The target was a phage tail assembly protein.

Target sequence: MTERTTETEITFMHPFHLKSLSEPLEAGTYRLVVDEELIEGLSFTAYRRVATHLELPAISVAMTRRQFLQVSSAEIDEALVRDAANMDAGAQ

Starting nanobody (VHH), numbered sequentially along the chain: EVQLVESGGGLVKPGGSLRLSCAASGFTDSIDLMFWFRQAPGKEREFVSAISRGGSTKYADSVKGRFTISRDNAKNSLYLQMNSLRAEDTAVYYCVTRVQLIGGATLYWGQGTLVTVSS

Every structure here was computed, and every binding outcome was inferred from those models rather than measured.

## Variant 1: A105V

The CDR3 mutation A105V left predicted affinity essentially unchanged. Valine rested against the target's Thr11 as alanine had, so its extra methyl groups found no new partner. Elsewhere, the binder's Phe47 and Lys58 lost contact with the target's Ala84 and Arg82, respectively. The starting sequence remained the working design.

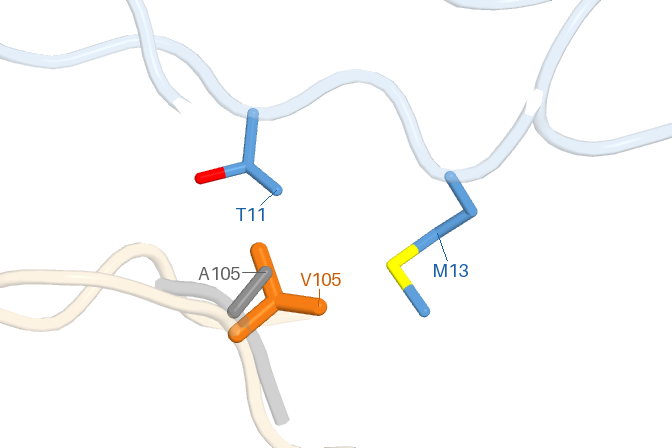
A105V is shown beside target Thr11 and Met13, with the old side chain in gray, the new one in orange and the target's residues in blue. Each close-up shows one of several predicted models, with close polar atoms joined by dashes; the text goes by what most predictions agree on, which may be fewer bonds.

## Variant 2: S52N, L107I

Pairing S52N in CDR2 with L107I in CDR3 gave a poorer predicted binder, which was set aside. In the working design, Ser52 sat against the target's Asp77 and hydrogen-bonded to it, while Leu107 touched the target's Met87. The variant could not be placed reliably on the target, so its contacts were unknown. Asparagine may have been too long to reproduce the serine's bond, but neither mutation was tested alone.

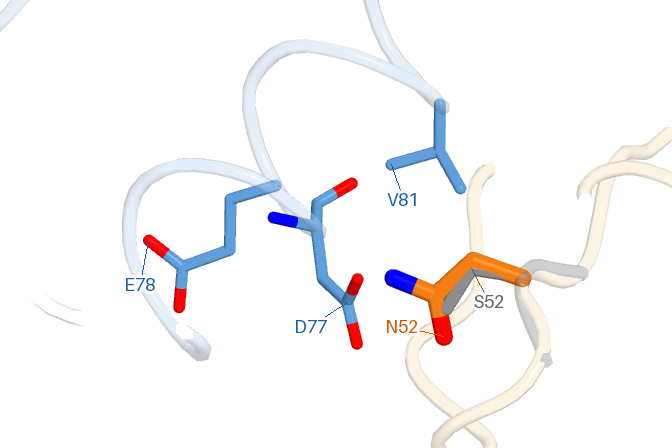
S52N is overlaid on the working design's pose, near target Asp77, Glu78 and Val81.

## Variant 3: F35Y, A50K, I102L

With F35Y in CDR1, A50K in CDR2 and I102L in CDR3, predicted affinity was far lower, and none was kept. The binder's Phe35 had lain against target Ala84 and Met87. Its Ala50 had only grazed target Val81 and Ala84, as its Ile102 had target Glu9. No dependable model of the new complex emerged. A long, charged lysine and an added hydroxyl could each be costly beside this nonpolar surface, although their effects were not separated.

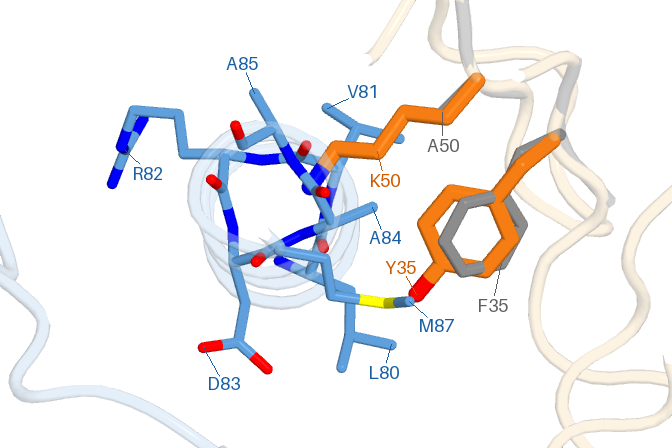
A50K and F35Y are overlaid on the working design's pose, with target residues including Val81, Ala84 and Met87.

## Variant 4: S52R, G103R, A105W

The predicted effect of S52R, G103R and A105W together was strongly negative, and the working design stood. All three put bulky side chains in place of small binder residues: Ser52 had bonded to target Asp77, the Gly103 backbone had bonded to target Glu9, and Ala105 had touched target Thr11. Arginine might seem a natural partner for those acidic residues, but the variant had no convincing binding arrangement. Crowding plausibly outweighed any charge attraction.

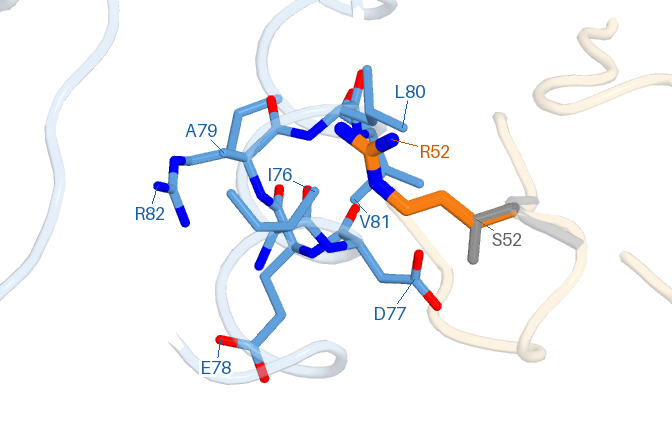
S52R is superimposed on the working design's pose, alongside the target stretch from Ile76 to Arg82.

## Variant 5: L33V, S56V

L33V in CDR1 and S56V in CDR2 made a better predicted binder, which became the working design. Both positions faced the target's helix. Val33 kept the leucine's contact with target Leu80, and Val56 kept the serine's contacts with target Asp77 and Glu78. Neither still reached target Val81, and the binder's Phe47 lost target Ala84.

These losses did not explain the gain. Valine's branched side chain has few conformations and may have helped hold the binding surface in shape, but the benefit could not be assigned to either position.

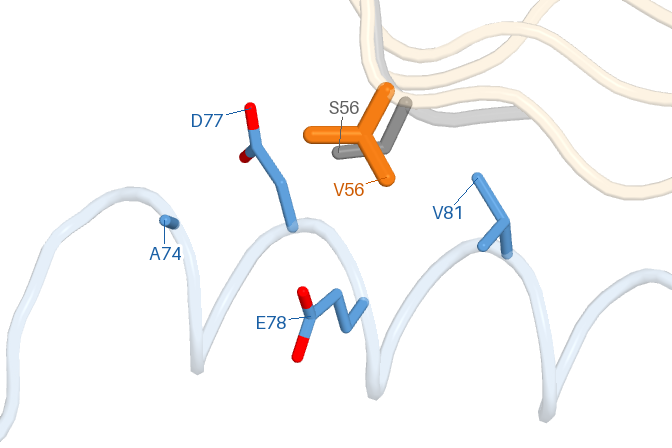
S56V is shown with target Ala74, Asp77, Glu78 and Val81.

## Variant 6: A50E

A50E alone sent predicted affinity far lower and was discarded. In the working design, the methyl group of Ala50 sat against Val81 on the target's helix. With glutamate there, the complex could not be modelled with confidence. This single mutation showed that position 50 was sensitive, probably because a larger, charged group had neither room nor a polar partner at that spot.

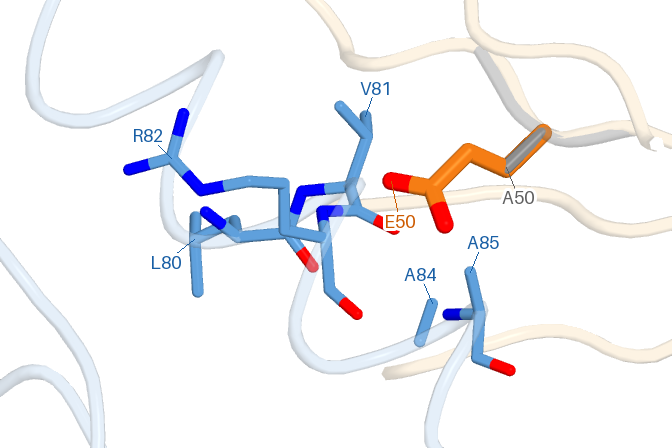
A50E is laid over the working design's pose, with target Leu80, Val81, Arg82, Ala84 and Ala85.

## Variant 7: D32N

The CDR1 mutation D32N had a positive predicted effect and was carried forward. Residue 32 leaned on the target's Leu80 both before and after. Asparagine is close to aspartate in size and shape but carries no charge, so the likely benefit was a smaller cost of shedding water next to a hydrophobic side chain. No new contact accounted for the result.

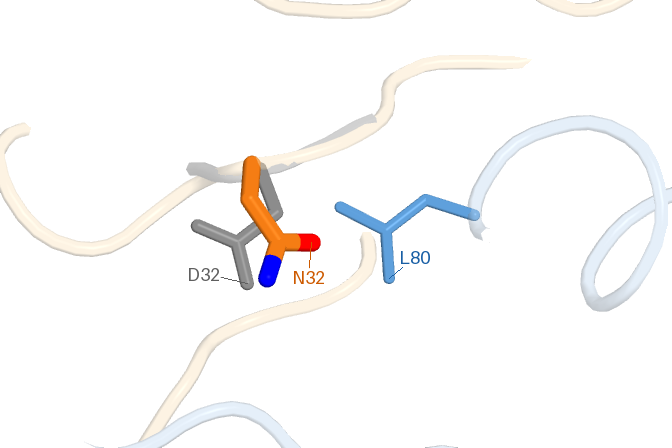
D32N is shown next to target Leu80.

## Variant 8: A50L, S52F, K58D

Three CDR2 mutations, A50L, S52F and K58D, produced a much poorer predicted binder and were dropped. Along the target's helix, Val81 had met the binder's Ala50, Asp77 had bonded to its Ser52, and Val81, Arg82 and Ala85 had supported its Lys58. The variant's placement was too uncertain to read new contacts. Phenylalanine could not supply the serine's hydrogen bond, leucine may have overfilled position 50, and aspartate lacked the lysine's long hydrocarbon stem. Any of these could have contributed.

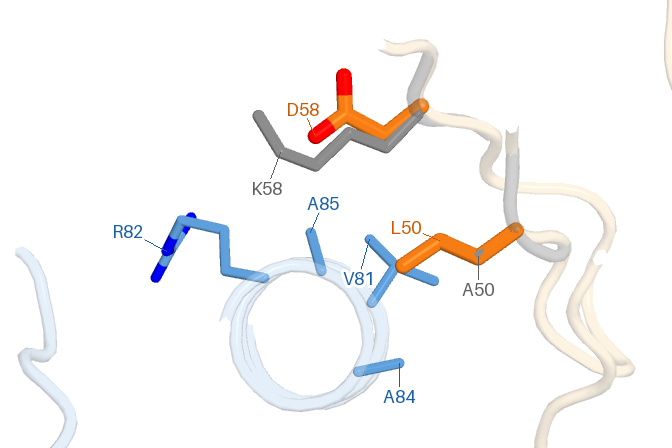
K58D and A50L are overlaid on the working design's pose, with target Val81, Arg82, Ala84 and Ala85.

## Variant 9: F35V, R98S

Predicted affinity was lower with F35V and R98S, so the working design did not change. Arg98 in CDR3 had linked two parts of the target, hydrogen-bonding to the backbone of Thr11 on a strand and forming a salt bridge with Asp83 on the helix. It had also lain against target Met13. Serine lost both polar links and only brushed Met13.

Val35 retained target Met87 but not Ala84, and the binder's Asn32 came away from target Leu80. Losing the arginine seemed the likelier cause, though this pair did not isolate it.

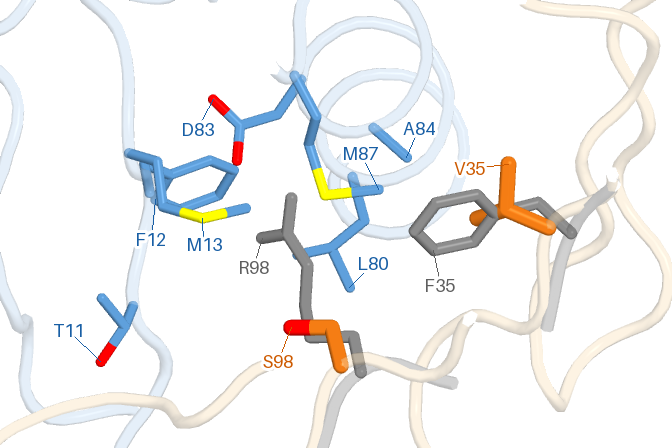
R98S and F35V are shown with target residues including Thr11, Met13, Asp83, Ala84 and Met87.

## Variant 10: V56R, G104N

V56R in CDR2 with G104N in CDR3 had a negative predicted effect and was not adopted. Arg56 kept the valine's contacts with target Asp77 and Glu78, reached Ala74 and added a salt bridge to Glu78. However, the backbone hydrogen bond from Gly104 to target Thr11 disappeared, leaving Asn104 only skimming target Thr11 and Thr29. The binder's Leu107 also lost target Met13.

A new salt bridge was therefore not enough. Such pairs often add little when exposed to water, and replacing glycine may have disturbed the CDR3 backbone.

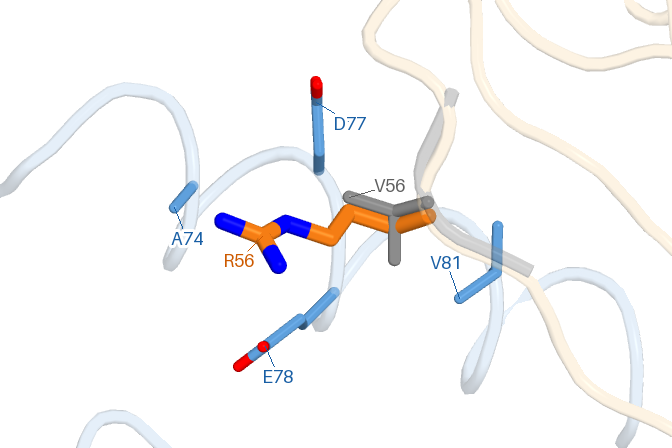
V56R is shown among target Ala74, Asp77, Glu78 and Val81.

## Variant 11: F35V, K58L, A105V

Combining F35V, K58L and A105V gave higher predicted affinity, and all three entered the working design. Val35 held target Met87 while giving up Ala84, and the nearby binder residue Val33 gained target Val81 and Ala84. Leu58 stayed against target Val81 and Arg82 but no longer reached Ala85. Val105 touched target Met13 as well as Thr11, while the binder's Leu107 lost Met13.

Leucine plausibly suited position 58 because it offered Val81 a nonpolar surface and removed a positive charge beside Arg82. Still, no mutation could take sole credit. A105V had been neutral alone on the starting sequence, and F35V had appeared in the poorer variant 9, where suspicion now fell more firmly on R98S.

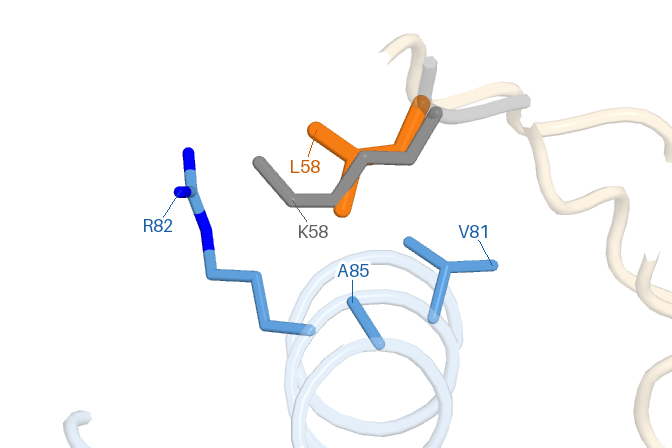
K58L is shown with target Val81, Arg82 and Ala85.

## Variant 12: V99A, T106D, L107I

The CDR3 mutations V99A, T106D and L107I yielded a comparable predicted binder and were not retained. Positions 99 and 106 had no consistent contact with the target before or after, which may explain why even a new charge was tolerated. Ile107 kept target Met87 and added Met13. Meanwhile, the binder's Val33 lost target Val81, and its framework Trp109 lost target Gln92.

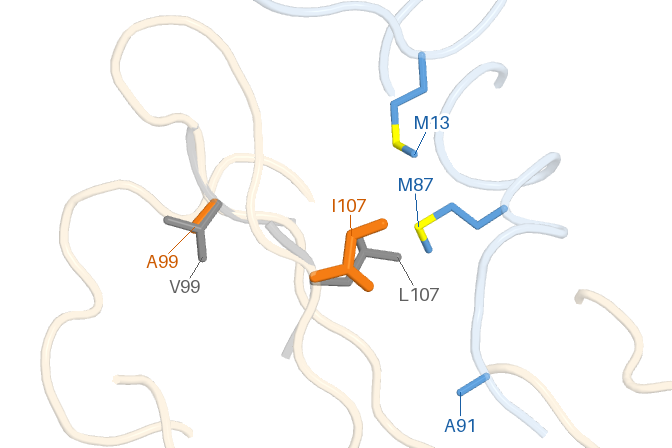
L107I and V99A are shown with target Met13, Met87 and Ala91.

## Variant 13: V105A, L107I

The predicted effect of V105A with L107I was neutral, leaving the working design in place. Ala105 kept target Thr11 but lost Met13, while Ile107 traded target Met87 for Met13. The binder's Arg98 also picked up Met13, and its Gly54 lost a backbone hydrogen bond to target Asp77. Several CDR3 side chains thus appeared able to cover Met13, with little net difference.

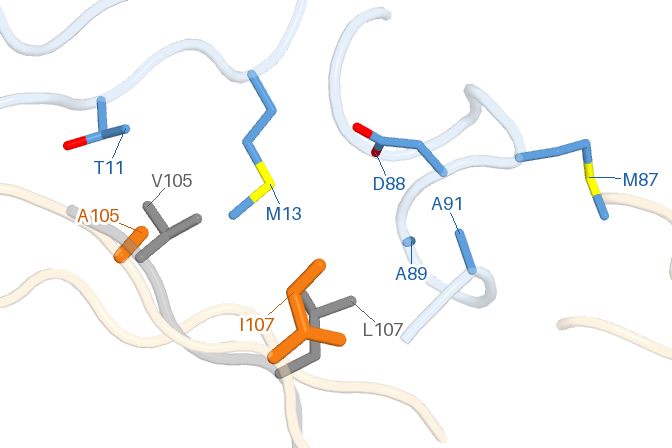
V105A and L107I are shown with target residues including Thr11, Met13 and Met87.

## Variant 14: S52L, V105Q

S52L and V105Q together resulted in far lower predicted affinity, and neither was kept. Ser52 had hydrogen-bonded to target Asp77, and Val105 had rested on target Thr11 and Met13. The models gave no trustworthy placement for the variant. Leucine would have set a larger, nonpolar group beside a carboxylate, while glutamine would have brought a polar amide toward methionine. Every replacement of Ser52 had accompanied a predicted loss, which suggested a need for its small hydroxyl side chain, although other mutations were always present.

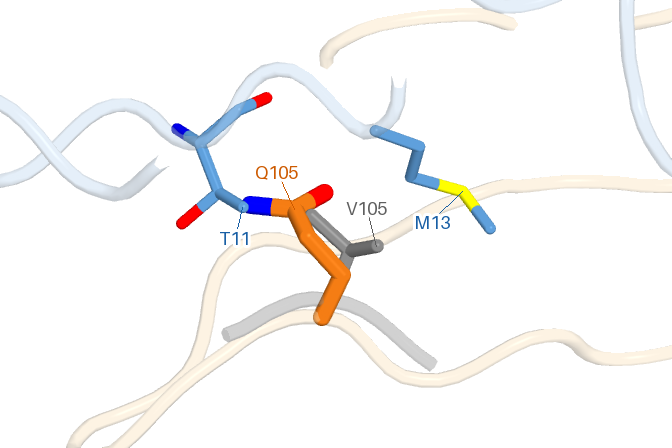
V105Q is superimposed on the working design's pose, beside target Thr11 and Met13.

## Variant 15: V56T

After V56T, predicted affinity was about the same, and valine stayed in the working design. Threonine has nearly the same branched shape and met the same target residues, Asp77 and Glu78, without its hydroxyl adding a hydrogen bond to either. Elsewhere, the binder's Gly54 lost its backbone bond to target Asp77, and its Trp109 lost target Gln92. Shape may have mattered more than polarity at position 56.

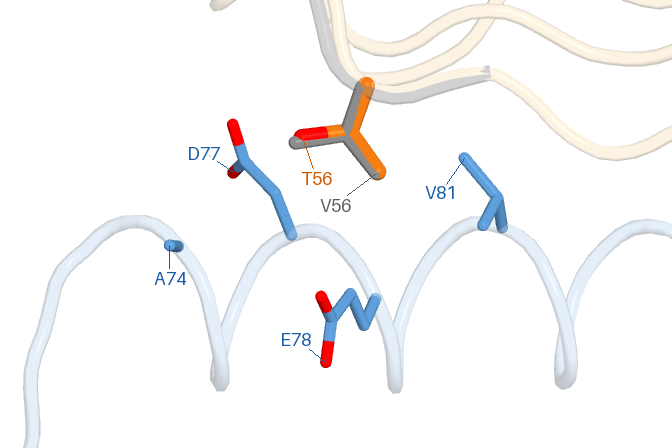
V56T is shown beside target Ala74, Asp77, Glu78 and Val81.

## Variant 16: V33W, G104S

The variant carrying V33W and G104S was a poorer predicted binder and was set aside. Val33 had fitted against target Leu80, Val81 and Ala84. Tryptophan kept Leu80 and Ala84 and extended to Met87, but lost Val81. Binder position 104 made only glancing contact with target Thr11 and Thr29 as either glycine or serine. The large ring may have fitted the helix less well, or serine may have restricted the CDR3 loop, and the pair did not distinguish these possibilities.

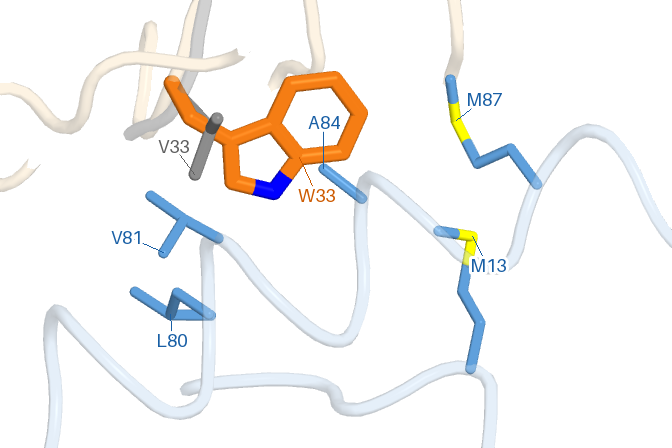
V33W is shown with target Met13, Leu80, Val81, Ala84 and Met87.

## The final design

The best design was variant 11, which carried D32N, L33V, F35V, S56V, K58L and A105V. It was a far better predicted binder than the starting nanobody, and its interface was modelled with confidence.

Final sequence: EVQLVESGGGLVKPGGSLRLSCAASGFTDSINVMVWFRQAPGKEREFVSAISRGGVTLYADSVKGRFTISRDNAKNSLYLQMNSLRAEDTAVYYCVTRVQLIGGVTLYWGQGTLVTVSS

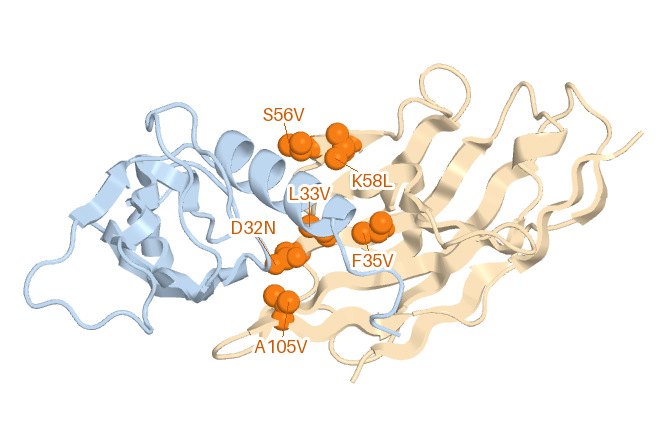
The final complex is shown with the target in pale blue, the binder in pale orange and the side chains that differ from the start as orange spheres.

## What the predictions favored

Against the target's helix and the adjoining Met87, the predictions favored mostly compact, uncharged side chains. The binder's Asn32 and Val33 covered target Leu80, and its Val33, Ala50 and Leu58 surrounded target Val81. Its Val35, Phe37, Val96 and Leu107 formed a nonpolar surface for target Met87. At the helix's acidic end, the models favored a small hydrogen-bond donor, the binder's Ser52, for target Asp77, with valine or threonine at binder position 56.

On the target's strand, the favored contacts were largely polar and came from CDR3. The binder's Arg98 linked the backbone of target Thr11 to Asp83 on the helix. Its Gln100, which was never varied, hydrogen-bonded to Thr11, and its Gly103 backbone bonded to target Glu9 and Thr29. Binder position 105 accepted alanine or valine, and position 107 appeared to accept leucine or isoleucine.

The predictions argued most directly against glutamate at binder position 50. With less certainty, because the mutations came in groups, they also disfavored larger residues at positions 50 and 52, tryptophan at 33, loss of Arg98, and replacement of Gly103 or Gly104. Overall, they favored close fit and intact hydrogen bonds over added bulk or charge.